A nanobody against a Pseudomonas syringae immunity protein

The starting design was a 122-residue nanobody (VHH) that reached its target with all three CDR loops and a little framework. The target was a pyocin S6 family toxin immunity protein from the Pseudomonas syringae group, or possibly one domain of it.

Target: MAERHRNTVEVIFLSISGFYSDSWDDSLQYEGDITQELEPGVLAAMGWASMQHVPPDEHILTADQVKAVMKILGDPVRNDLVYYIGASVKRIPLPS

Starting nanobody: QVQLQESGGGSVQPGGSLTLSCAASGYTSGIILMGWFRQAPGKENEGVAAIQVNLGTTTYADSVKGRFTISRDNAKDTVYLRMNSLKPEDTAIYYCASLELLSRSGGFRWYWGQGTQVTVSS

Predicted starting complex, target first:
């Protein structure tokens, strides 16, 4: 019987990832979790009214969207990457 | 830095109702989730109910489903726990808690209220 790790909570948040566009290397090159403070700006850059309007699948960012989002996150744009954004789930240990 | 202020605890007979509230103040813009936890004497801390701030999705412990309801005032940083059909086993100190996610480190931070006593006895 699988042992259950209890005392966690799941939260849903925006996450952005980047992969090489034309390479055998399929490893993750960029990862950014969007904090609640930055979420409204990132949603606006994607043209989403709220978290409830985020599509269920990963969404490829356009060049203009990458520029806007990376400015919000304070990270450089990498032109060798394709960027994806979507809703992700994180399990957080409950406080003891 | 977040401060949590709880109210609404007290004593009630079995089958009674109470509503707890928790007001968050300070730097609240980073809060992703608020919830209620409880600790009865000799027992571990138990998650009771939680609500994700931006989505409004709620979760409940199995022991309270159908009896307790968590809600949030959209205009305020305040959550409520409406407790109906209270039982002696609901007797505990109830703590409000809030969760902030820290993107740079991938970490998280919990803030706690002081706790409020709920006693259910005849």
């Amino acid at each position: 019987m699988a042992e259950r790790h209890r005392n966690t909570v799941e939260v849903i948040f925006l996450s952005i990832s980047g992969f090489y566009s034309d390479s055998w290397d399929d490893s993750l090159q960029y990862e950014g979790d969007i904090t609640q403070e930055l979420e409204p700006g990132v949603l606006a850059a994607m043209g989403w009214a709220s978290m409830q309007h985020v599509p269920p699948d990963e969404h490829i960012l356009t060049a203009d969207q990458v520029k806007a989002v990376m400015k919000i996150l304070g990270d450089p744009v990498r032109n060798d990457l394709v960027y994806y954004i979507g809703a992700s789930v994180k399990r957080i240990p409950l406080p003891s | 830095q977040v401060q949590l202020q709880e109210s609404g605890g007290g004593s009630v007979q079995p089958g009674g109702s109470l509503t707890l509230s928790c007001a968050a103040s300070g730097y609240t813009s980073g809060i992703i989730l608020m919830g209620w936890f409880r600790q009865a004497p000799g027992k571990e801390n138990e998650g009771v109910a939680a609500i994700q701030v931006n989505l409004g999705t709620t979760t409940y412990a199995d022991s309270v489903k159908g009896r307790f309801t968590i809600s949030r005032d959209n205009a305020k940083d305040t959550v409520y726990l409406r407790m109906n059909s209270l039982k002696p086993e609901d007797t505990a100190i109830y703590y409000c808690a809030s969760l902030e996610l820290l993107s740079r480190s991938g970490g998280f931070r919990w803030y706690w209220g002081q706790g409020t006593q709920v006693t259910v006895s005849s």

Numbering runs sequentially along each chain, not by an antibody scheme. Every structure and every verdict on binding here is an in silico prediction, with nothing measured.

CDR1 and CDR2 gathered around the target strand carrying Val11 and Ile12, with CDR2 extending to the helical Glu39, Met51 and Gln52. CDR3, helped by framework Phe37 and Trp112, covered the target's Val9 and its stretch from Ile92 to Pro95. Each mutant was made from the running best and compared with it.

The first mutant combined Gln52→Val and Asn54→Trp in CDR2. The nanobody's Gln52 had lain against target Val11 and Ile12, hydrogen-bonding to the Ile12 backbone, while Asn54 bonded to target Glu39 and touched Met51. By the model, this mutant was far less likely to bind. No reliable pose emerged, perhaps because both side-chain hydrogen bonds were sacrificed.

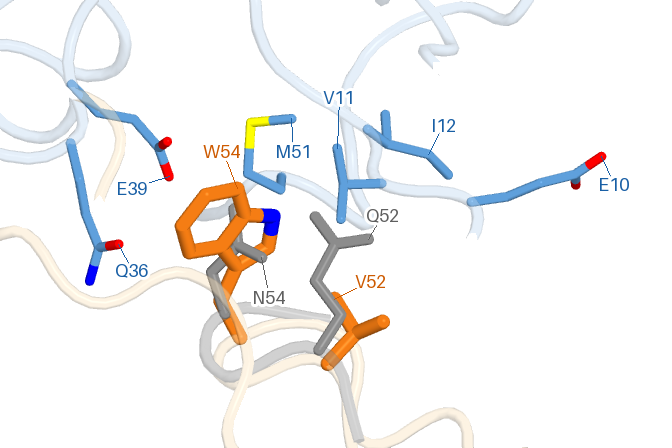
Gln52→Val and Asn54→Trp near target Val11, Ile12, Glu39 and Met51, with old side chains gray, new ones orange and target residues blue. These views use one predicted model apiece and draw its polar contacts as dashes; the text goes by what most predictions agree on, which may be fewer bonds.

Ile32→Leu altered a CDR1 residue resting on target Val11 and Gln36. The model found binding more likely, and this became the running best. Leucine kept both contacts and added target Phe13, while the nanobody's Ser29 gained backbone hydrogen bonds to target Gln36 and Glu37. Moving the branch farther out along the side chain probably let the loop settle closer.

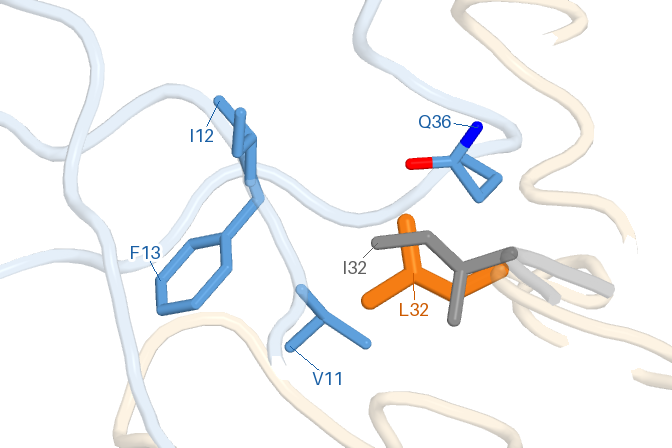
Ile32→Leu beside target Val11, Phe13 and Gln36.

Next came Gly30→Leu in CDR1, Asn54→Ser in CDR2, and Leu99→Asp and Arg104→Val in CDR3. Gly30 had grazed target Gln36, Asn54 bonded to target Ile12 and Glu39, and Leu99 leaned on target Ile92. Arg104 had hydrogen-bonded to the backbones of target Asp33 and Leu73 and formed a salt bridge with Asp75. Predicted chances of binding fell sharply. With four changes and no dependable pose, the cause could not be assigned.

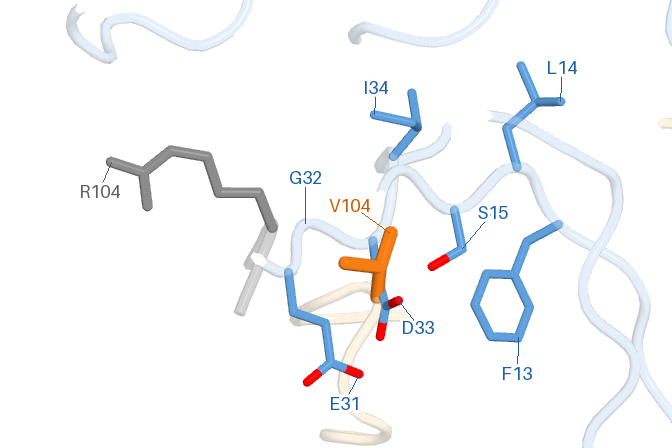
Arg104→Val, overlaid on the earlier design's pose, near target Gly32, Asp33 and Ile34.

Leu99→Phe enlarged the CDR3 side chain that met target Ile92. This mutant was much less likely to bind, according to the model. The ring reached target Val11 and Lys90 as well as Ile92, but the nanobody's Leu101 lost target Phe13, and Phe108 lost Ile92 while Trp110 gained it. The extra bulk may have displaced well-seated neighbours.

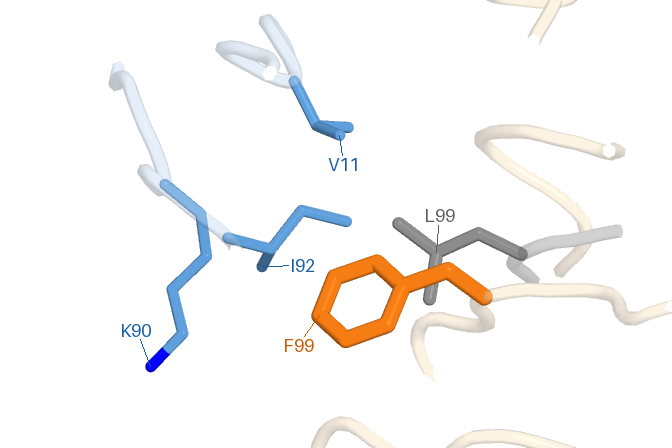
Leu99→Phe among target Val11, Lys90 and Ile92.

Gln52→Ile and Arg104→Ile replaced the CDR2 residue bonded to target Ile12 and the CDR3 residue holding target Asp33, Leu73 and Asp75. The model rated binding far less likely. Ile52 only brushed target Glu10, and Ile104 rested on target Gly32. Both loops had lost their polar anchors, and either loss could have mattered.

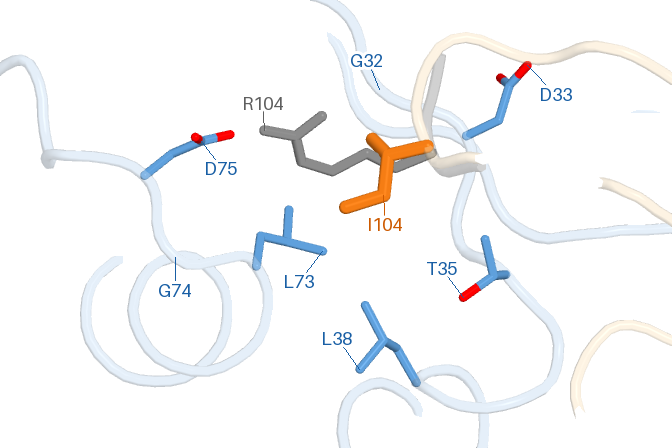
Arg104→Ile near target Gly32, Asp33, Leu73 and Asp75.

Leu99→Arg put a charge where the nanobody had packed against target Ile92. Binding became much less likely in the model, which found no settled pose. A long, charged side chain presumably suited this hydrophobic spot poorly.

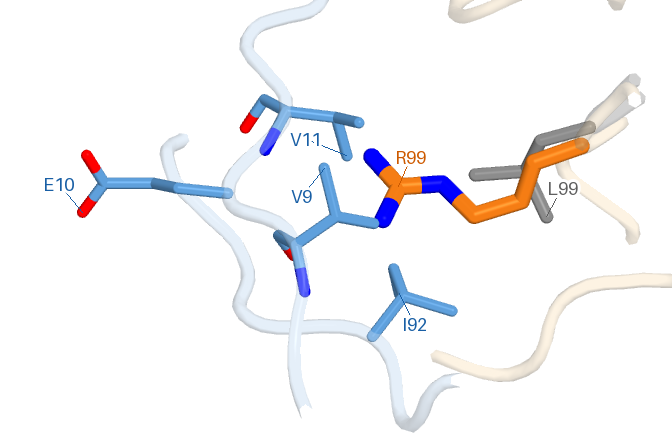
Leu99→Arg, overlaid on the earlier design's pose, near target Val9, Val11 and Ile92.

Another mutant joined Tyr27→Arg and Ser29→Lys in CDR1 with Glu100→Leu and Arg104→Leu in CDR3. Tyr27 and Glu100 had no lasting contacts, Ser29 touched target Thr35 and bonded to the Gln36 and Glu37 backbone, and Arg104 held target Asp33, Leu73 and Asp75. The result was more likely to bind, by the model, and all four mutations entered the running best.

Arg27 formed a salt bridge with target Glu37, to which the backbones of Lys29 and Gly30 also bonded. Leu104 gave up the salt bridge but kept the backbone bond to target Asp33 and nestled against Ile34, Leu38 and Leu73. Leu100 made no steady contact. The new charge pair and the hydrophobic fit were both plausible contributors, though neither was tested alone.

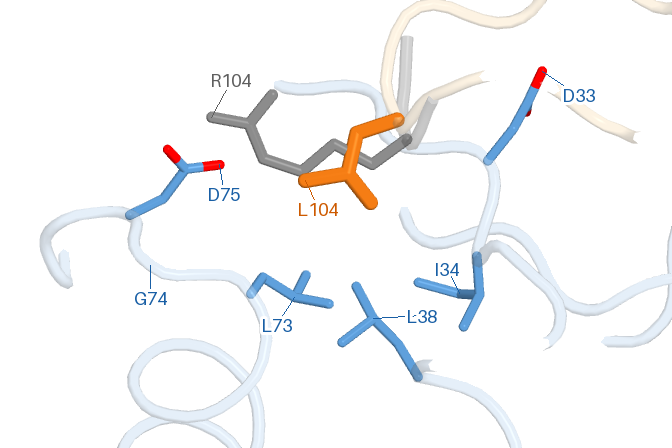
Arg104→Leu beside target Asp33, Ile34, Leu38, Leu73 and Asp75.

Leu101→Arg and Leu104→Gln changed two CDR3 leucines, the first lying on target Phe13, Asp33 and Thr35, the second on target Ile34, Leu38 and Leu73. The modelled likelihood of binding dropped steeply. Arg101 made a salt bridge with target Asp33, and Gln104 hydrogen-bonded to target Tyr30 and Asp75. These polar links apparently could not repay the lost hydrophobic packing and backbone bond.

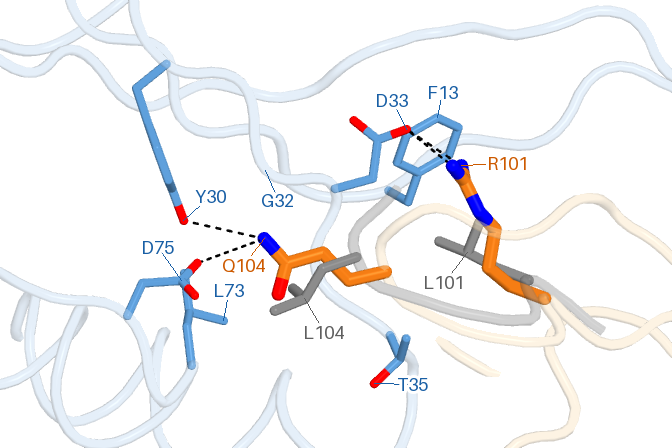
Leu101→Arg and Leu104→Gln near target Phe13, Tyr30, Asp33 and Asp75.

Leu99→Tyr and Leu102→Phe brought aromatic rings to CDR3, where Leu99 met target Ile92 and Leu102 skimmed target Thr35. The model judged the pair far less likely to bind and could not place the mutant confidently. Given the earlier phenylalanine result, crowding at position 99 was the natural suspect.

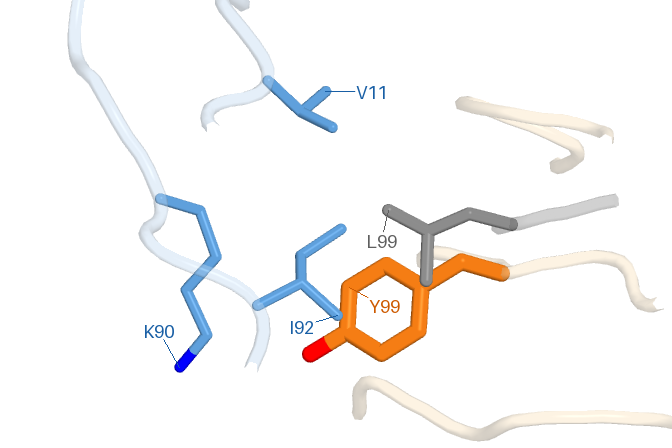
Leu99→Tyr near target Val11, Lys90 and Ile92.

In Lys29→Gly with Leu104→Phe, the outgoing lysine had a backbone bond to target Glu37, and the leucine sat against target Ile34, Leu38 and Leu73. Binding was predicted to be much less likely. Gly29 kept its bond, but the nanobody's Arg27 and Gly30 let go of Glu37. Phe104 still touched target Leu73 but shifted toward Ile16, Tyr30, Glu31 and Gly32. A looser CDR1, an oversized ring, or both could have been responsible.

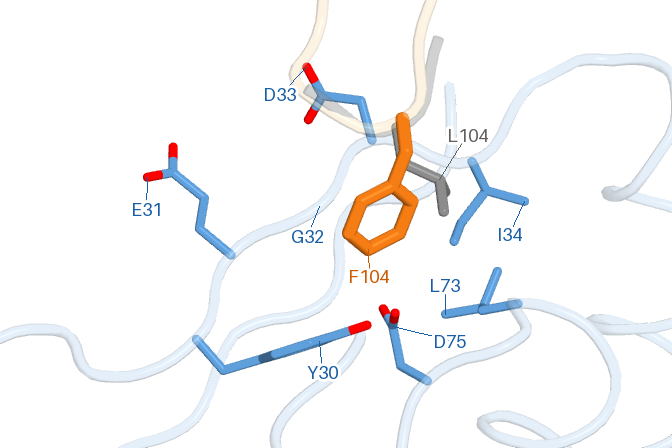
Leu104→Phe near target Tyr30, Glu31, Gly32, Asp33 and Leu73.

Gln52→Phe in CDR2 was paired with Trp110→Leu in CDR3. The glutamine had bonded to the backbone of target Ile12, and the tryptophan had covered target Val9, Leu94 and Pro95 while bonding to the Pro93 backbone. This combination was far less likely to bind in the model, and gave no trustworthy pose. Neither new side chain could donate a hydrogen bond, and leucine offered less surface than tryptophan, which may explain the result.

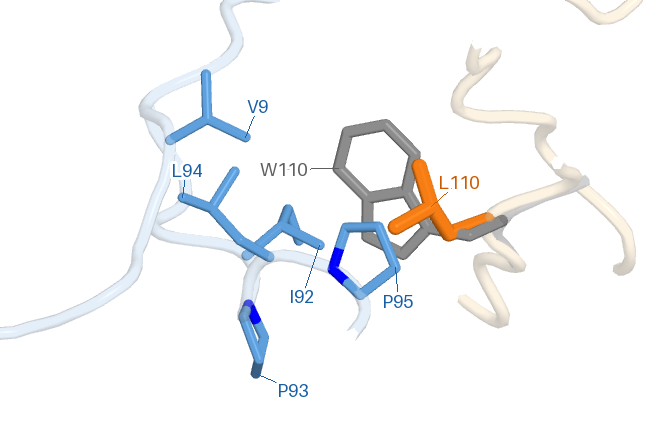
Trp110→Leu, overlaid on the earlier design's pose, near target Val9, Pro93, Leu94 and Pro95.

Leu55→Lys in CDR2 came with Leu99→Asn, Leu102→Tyr and Ser103→Phe in CDR3. Leu55 had packed against target Ile12, Met51 and Gln52, and Leu99 against Ile92, while the other two lightly touched the target around Thr35. The computed prospect of binding declined greatly, and the pose was uncertain. Making two hydrophobic contacts polar was a plausible cause.

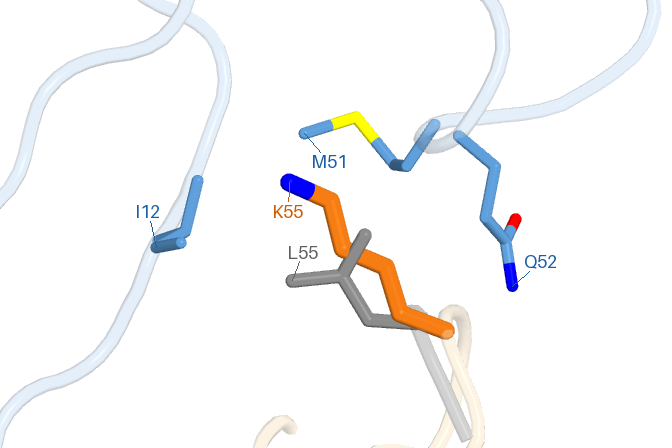
Leu55→Lys, overlaid on the earlier design's pose, near target Ile12, Met51 and Gln52.

Leu101→Val and Ser103→Asp changed the CDR3 leucine on target Phe13, Asp33 and Thr35 and a serine that grazed the latter two. By the model, binding was far less likely. Neither new residue held a steady contact, and the nanobody's Leu104 lost target Asp33 and Ile34. Valine may have been too short, and the aspartate may have been repelled by Asp33.

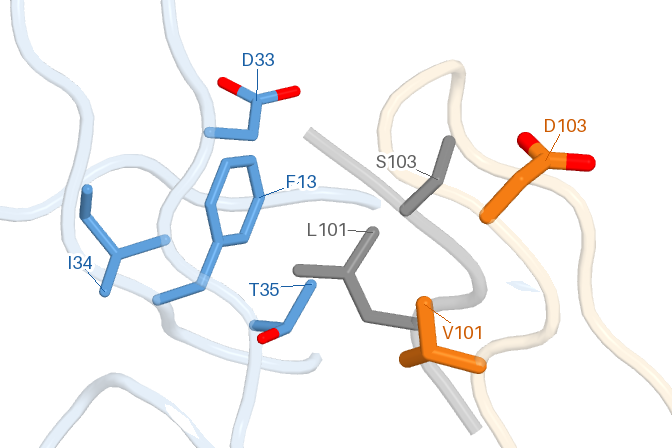
Leu101→Val and Ser103→Asp near target Phe13, Asp33 and Thr35.

The next set was Lys29→Leu and Ile31→Tyr in CDR1, with Ser103→Lys and Gly106→Asn in CDR3. Lys29 had its backbone bond to target Glu37, while Ile31 only brushed target Gln36, and Ser103 and Gly106 target Asp33. The mutant came out much less likely to bind in the model. Lys103 bonded to the backbone of target Leu73, but CDR1 lost its bonds to target Glu37 and Leu104 its bond to target Asp33. Those losses probably outweighed the gain.

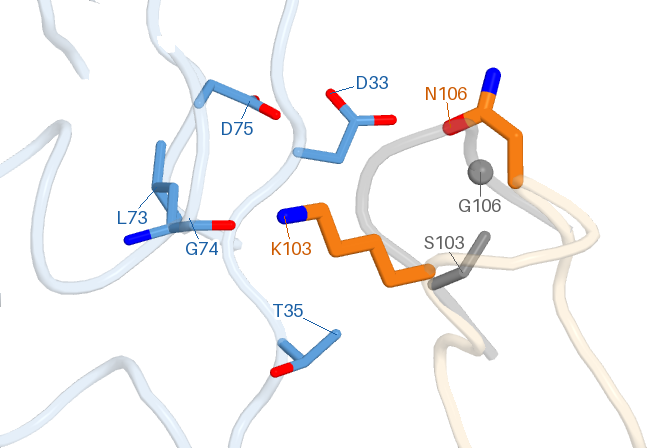
Ser103→Lys and Gly106→Asn near target Asp33, Thr35 and Leu73.

Leu101→Arg was then made alone, at the CDR3 contact with target Phe13, Asp33 and Thr35. The model considered it far less likely to bind and offered no firm pose. Arginine was thus costly even without Gln104, suggesting that covering Phe13 mattered more than pairing with Asp33.

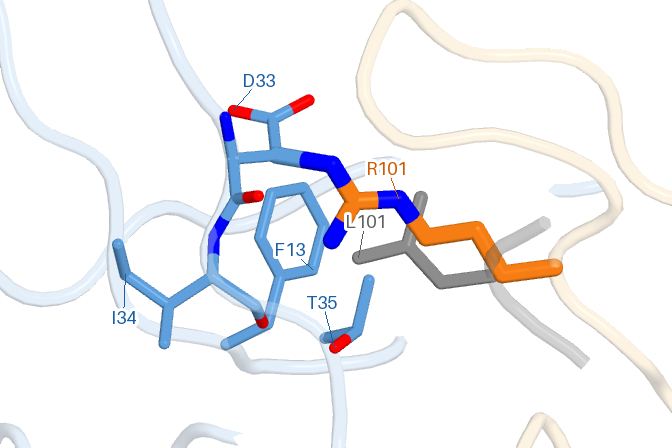
Leu101→Arg, overlaid on the earlier design's pose, near target Phe13, Asp33 and Thr35.

Leu55→Val shortened the CDR2 residue on target Ile12, Met51 and Gln52, and Gly107→Glu changed a CDR3 position with no stable contact. Together they made binding more likely, by the model, and both passed into the running best. Val55 kept target Ile12, Met51 and a backbone hydrogen bond to target Gln52, while Glu107 found no steady partner. The contacts did not explain the gain.

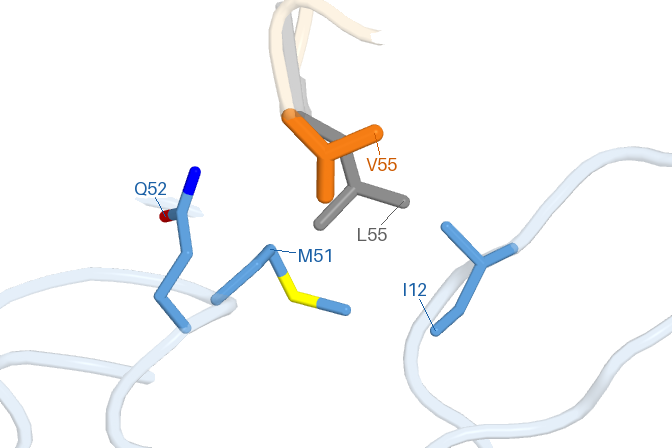
Leu55→Val beside target Ile12, Met51 and Gln52.

Val55→Ile and Thr57→Leu, both in CDR2, changed the valine on target Ile12 and Met51 and a threonine with no lasting contact. This mutant was about as likely to bind, by the model, so the running best stayed. Ile55 traded packing on target Ile12 for target Gln52, and Leu57 stayed uninvolved. Position 55 seemed tolerant of modest aliphatic variation.

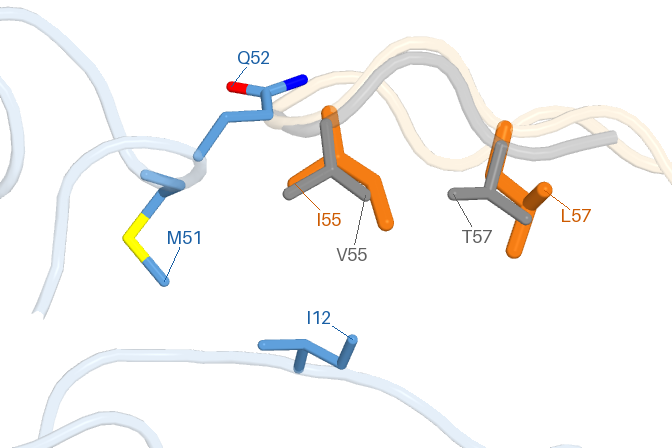
Val55→Ile and Thr57→Leu near target Ile12, Met51 and Gln52.

Leu32→Tyr placed a ring at the CDR1 contact with target Val11 and Gln36. The predicted likelihood of binding was much lower, with no convincing pose. Tyrosine was probably too large for a space that accepted leucine and isoleucine.

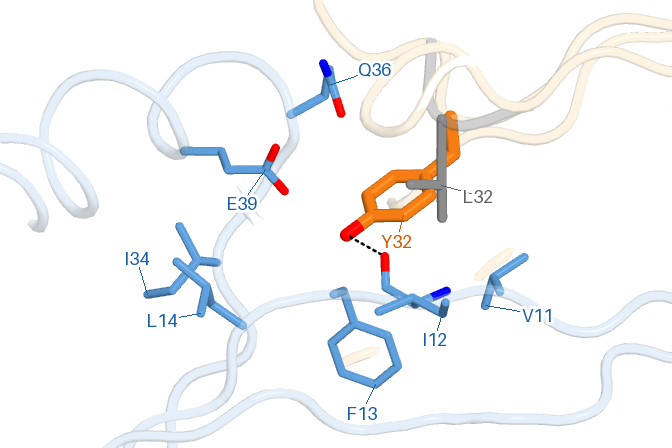
Leu32→Tyr near target Val11, Phe13, Ile34 and Gln36.

Leu32→Ile and Leu104→Ile swapped isomers in CDR1, against target Val11 and Gln36, and in CDR3, against target Ile34 and Leu73. The model made this mutant far less likely to bind. Ile32 kept both contacts, and Ile104 kept its backbone bond to target Asp33 but lost Ile34 and Leu73. Branching close to the backbone may have limited its reach, although the mutant also undid the earlier gain at position 32.

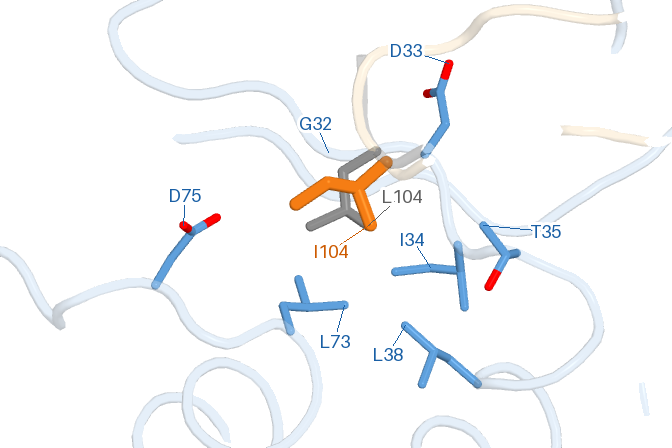
Leu104→Ile near target Asp33, Ile34, Leu38 and Leu73.

The best design overall carried Tyr27→Arg, Ser29→Lys, Ile32→Leu, Leu55→Val, Glu100→Leu, Arg104→Leu and Gly107→Glu. By the model it was far more likely to bind than the start, and its interface was confidently predicted.

Final nanobody: QVQLQESGGGSVQPGGSLTLSCAASGRTKGILLMGWFRQAPGKENEGVAAIQVNVGTTTYADSVKGRFTISRDNAKDTVYLRMNSLKPEDTAIYYCASLLLLSLSGEFRWYWGQGTQVTVSS

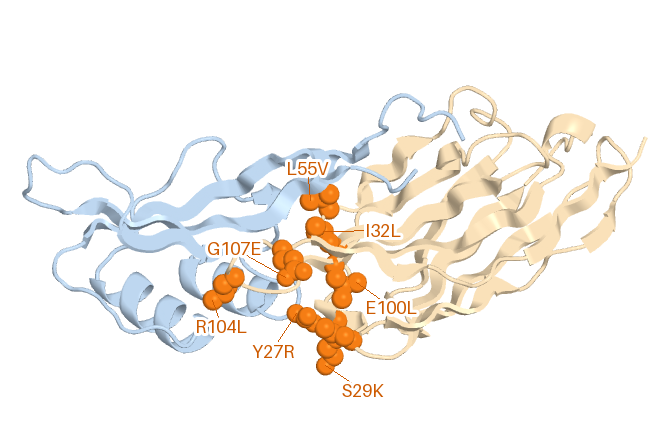
The whole final complex, target pale blue and nanobody pale orange, with side chains that differ from the start as orange spheres.

For this target, the predictions favor well-fitted aliphatic side chains held in register by hydrogen bonds. They favor leucine at nanobody position 32 against target Val11, at 99 against Ile92, at 101 against Phe13 and at 104 against Ile34 and Leu73, with a compact aliphatic residue at 55 against Met51. Single mutations support the first three choices, while the others rest on combinations.

Around that core, the predictions favor keeping the nanobody's Gln52 and Asn54 for bonds to target Ile12 and Glu39, Trp110 over target Val9, Leu94 and Pro95, and Arg27 beside target Glu37. The backbone bonds from CDR1 to target Glu37 and from CDR3 to target Asp33 also appear worth preserving. The predictions disfavor aromatic bulk at nanobody positions 32 and 99, arginine at 99 and 101, and, more tentatively, trading the leucine at 104 for a ring, an amide or a β-branched side chain.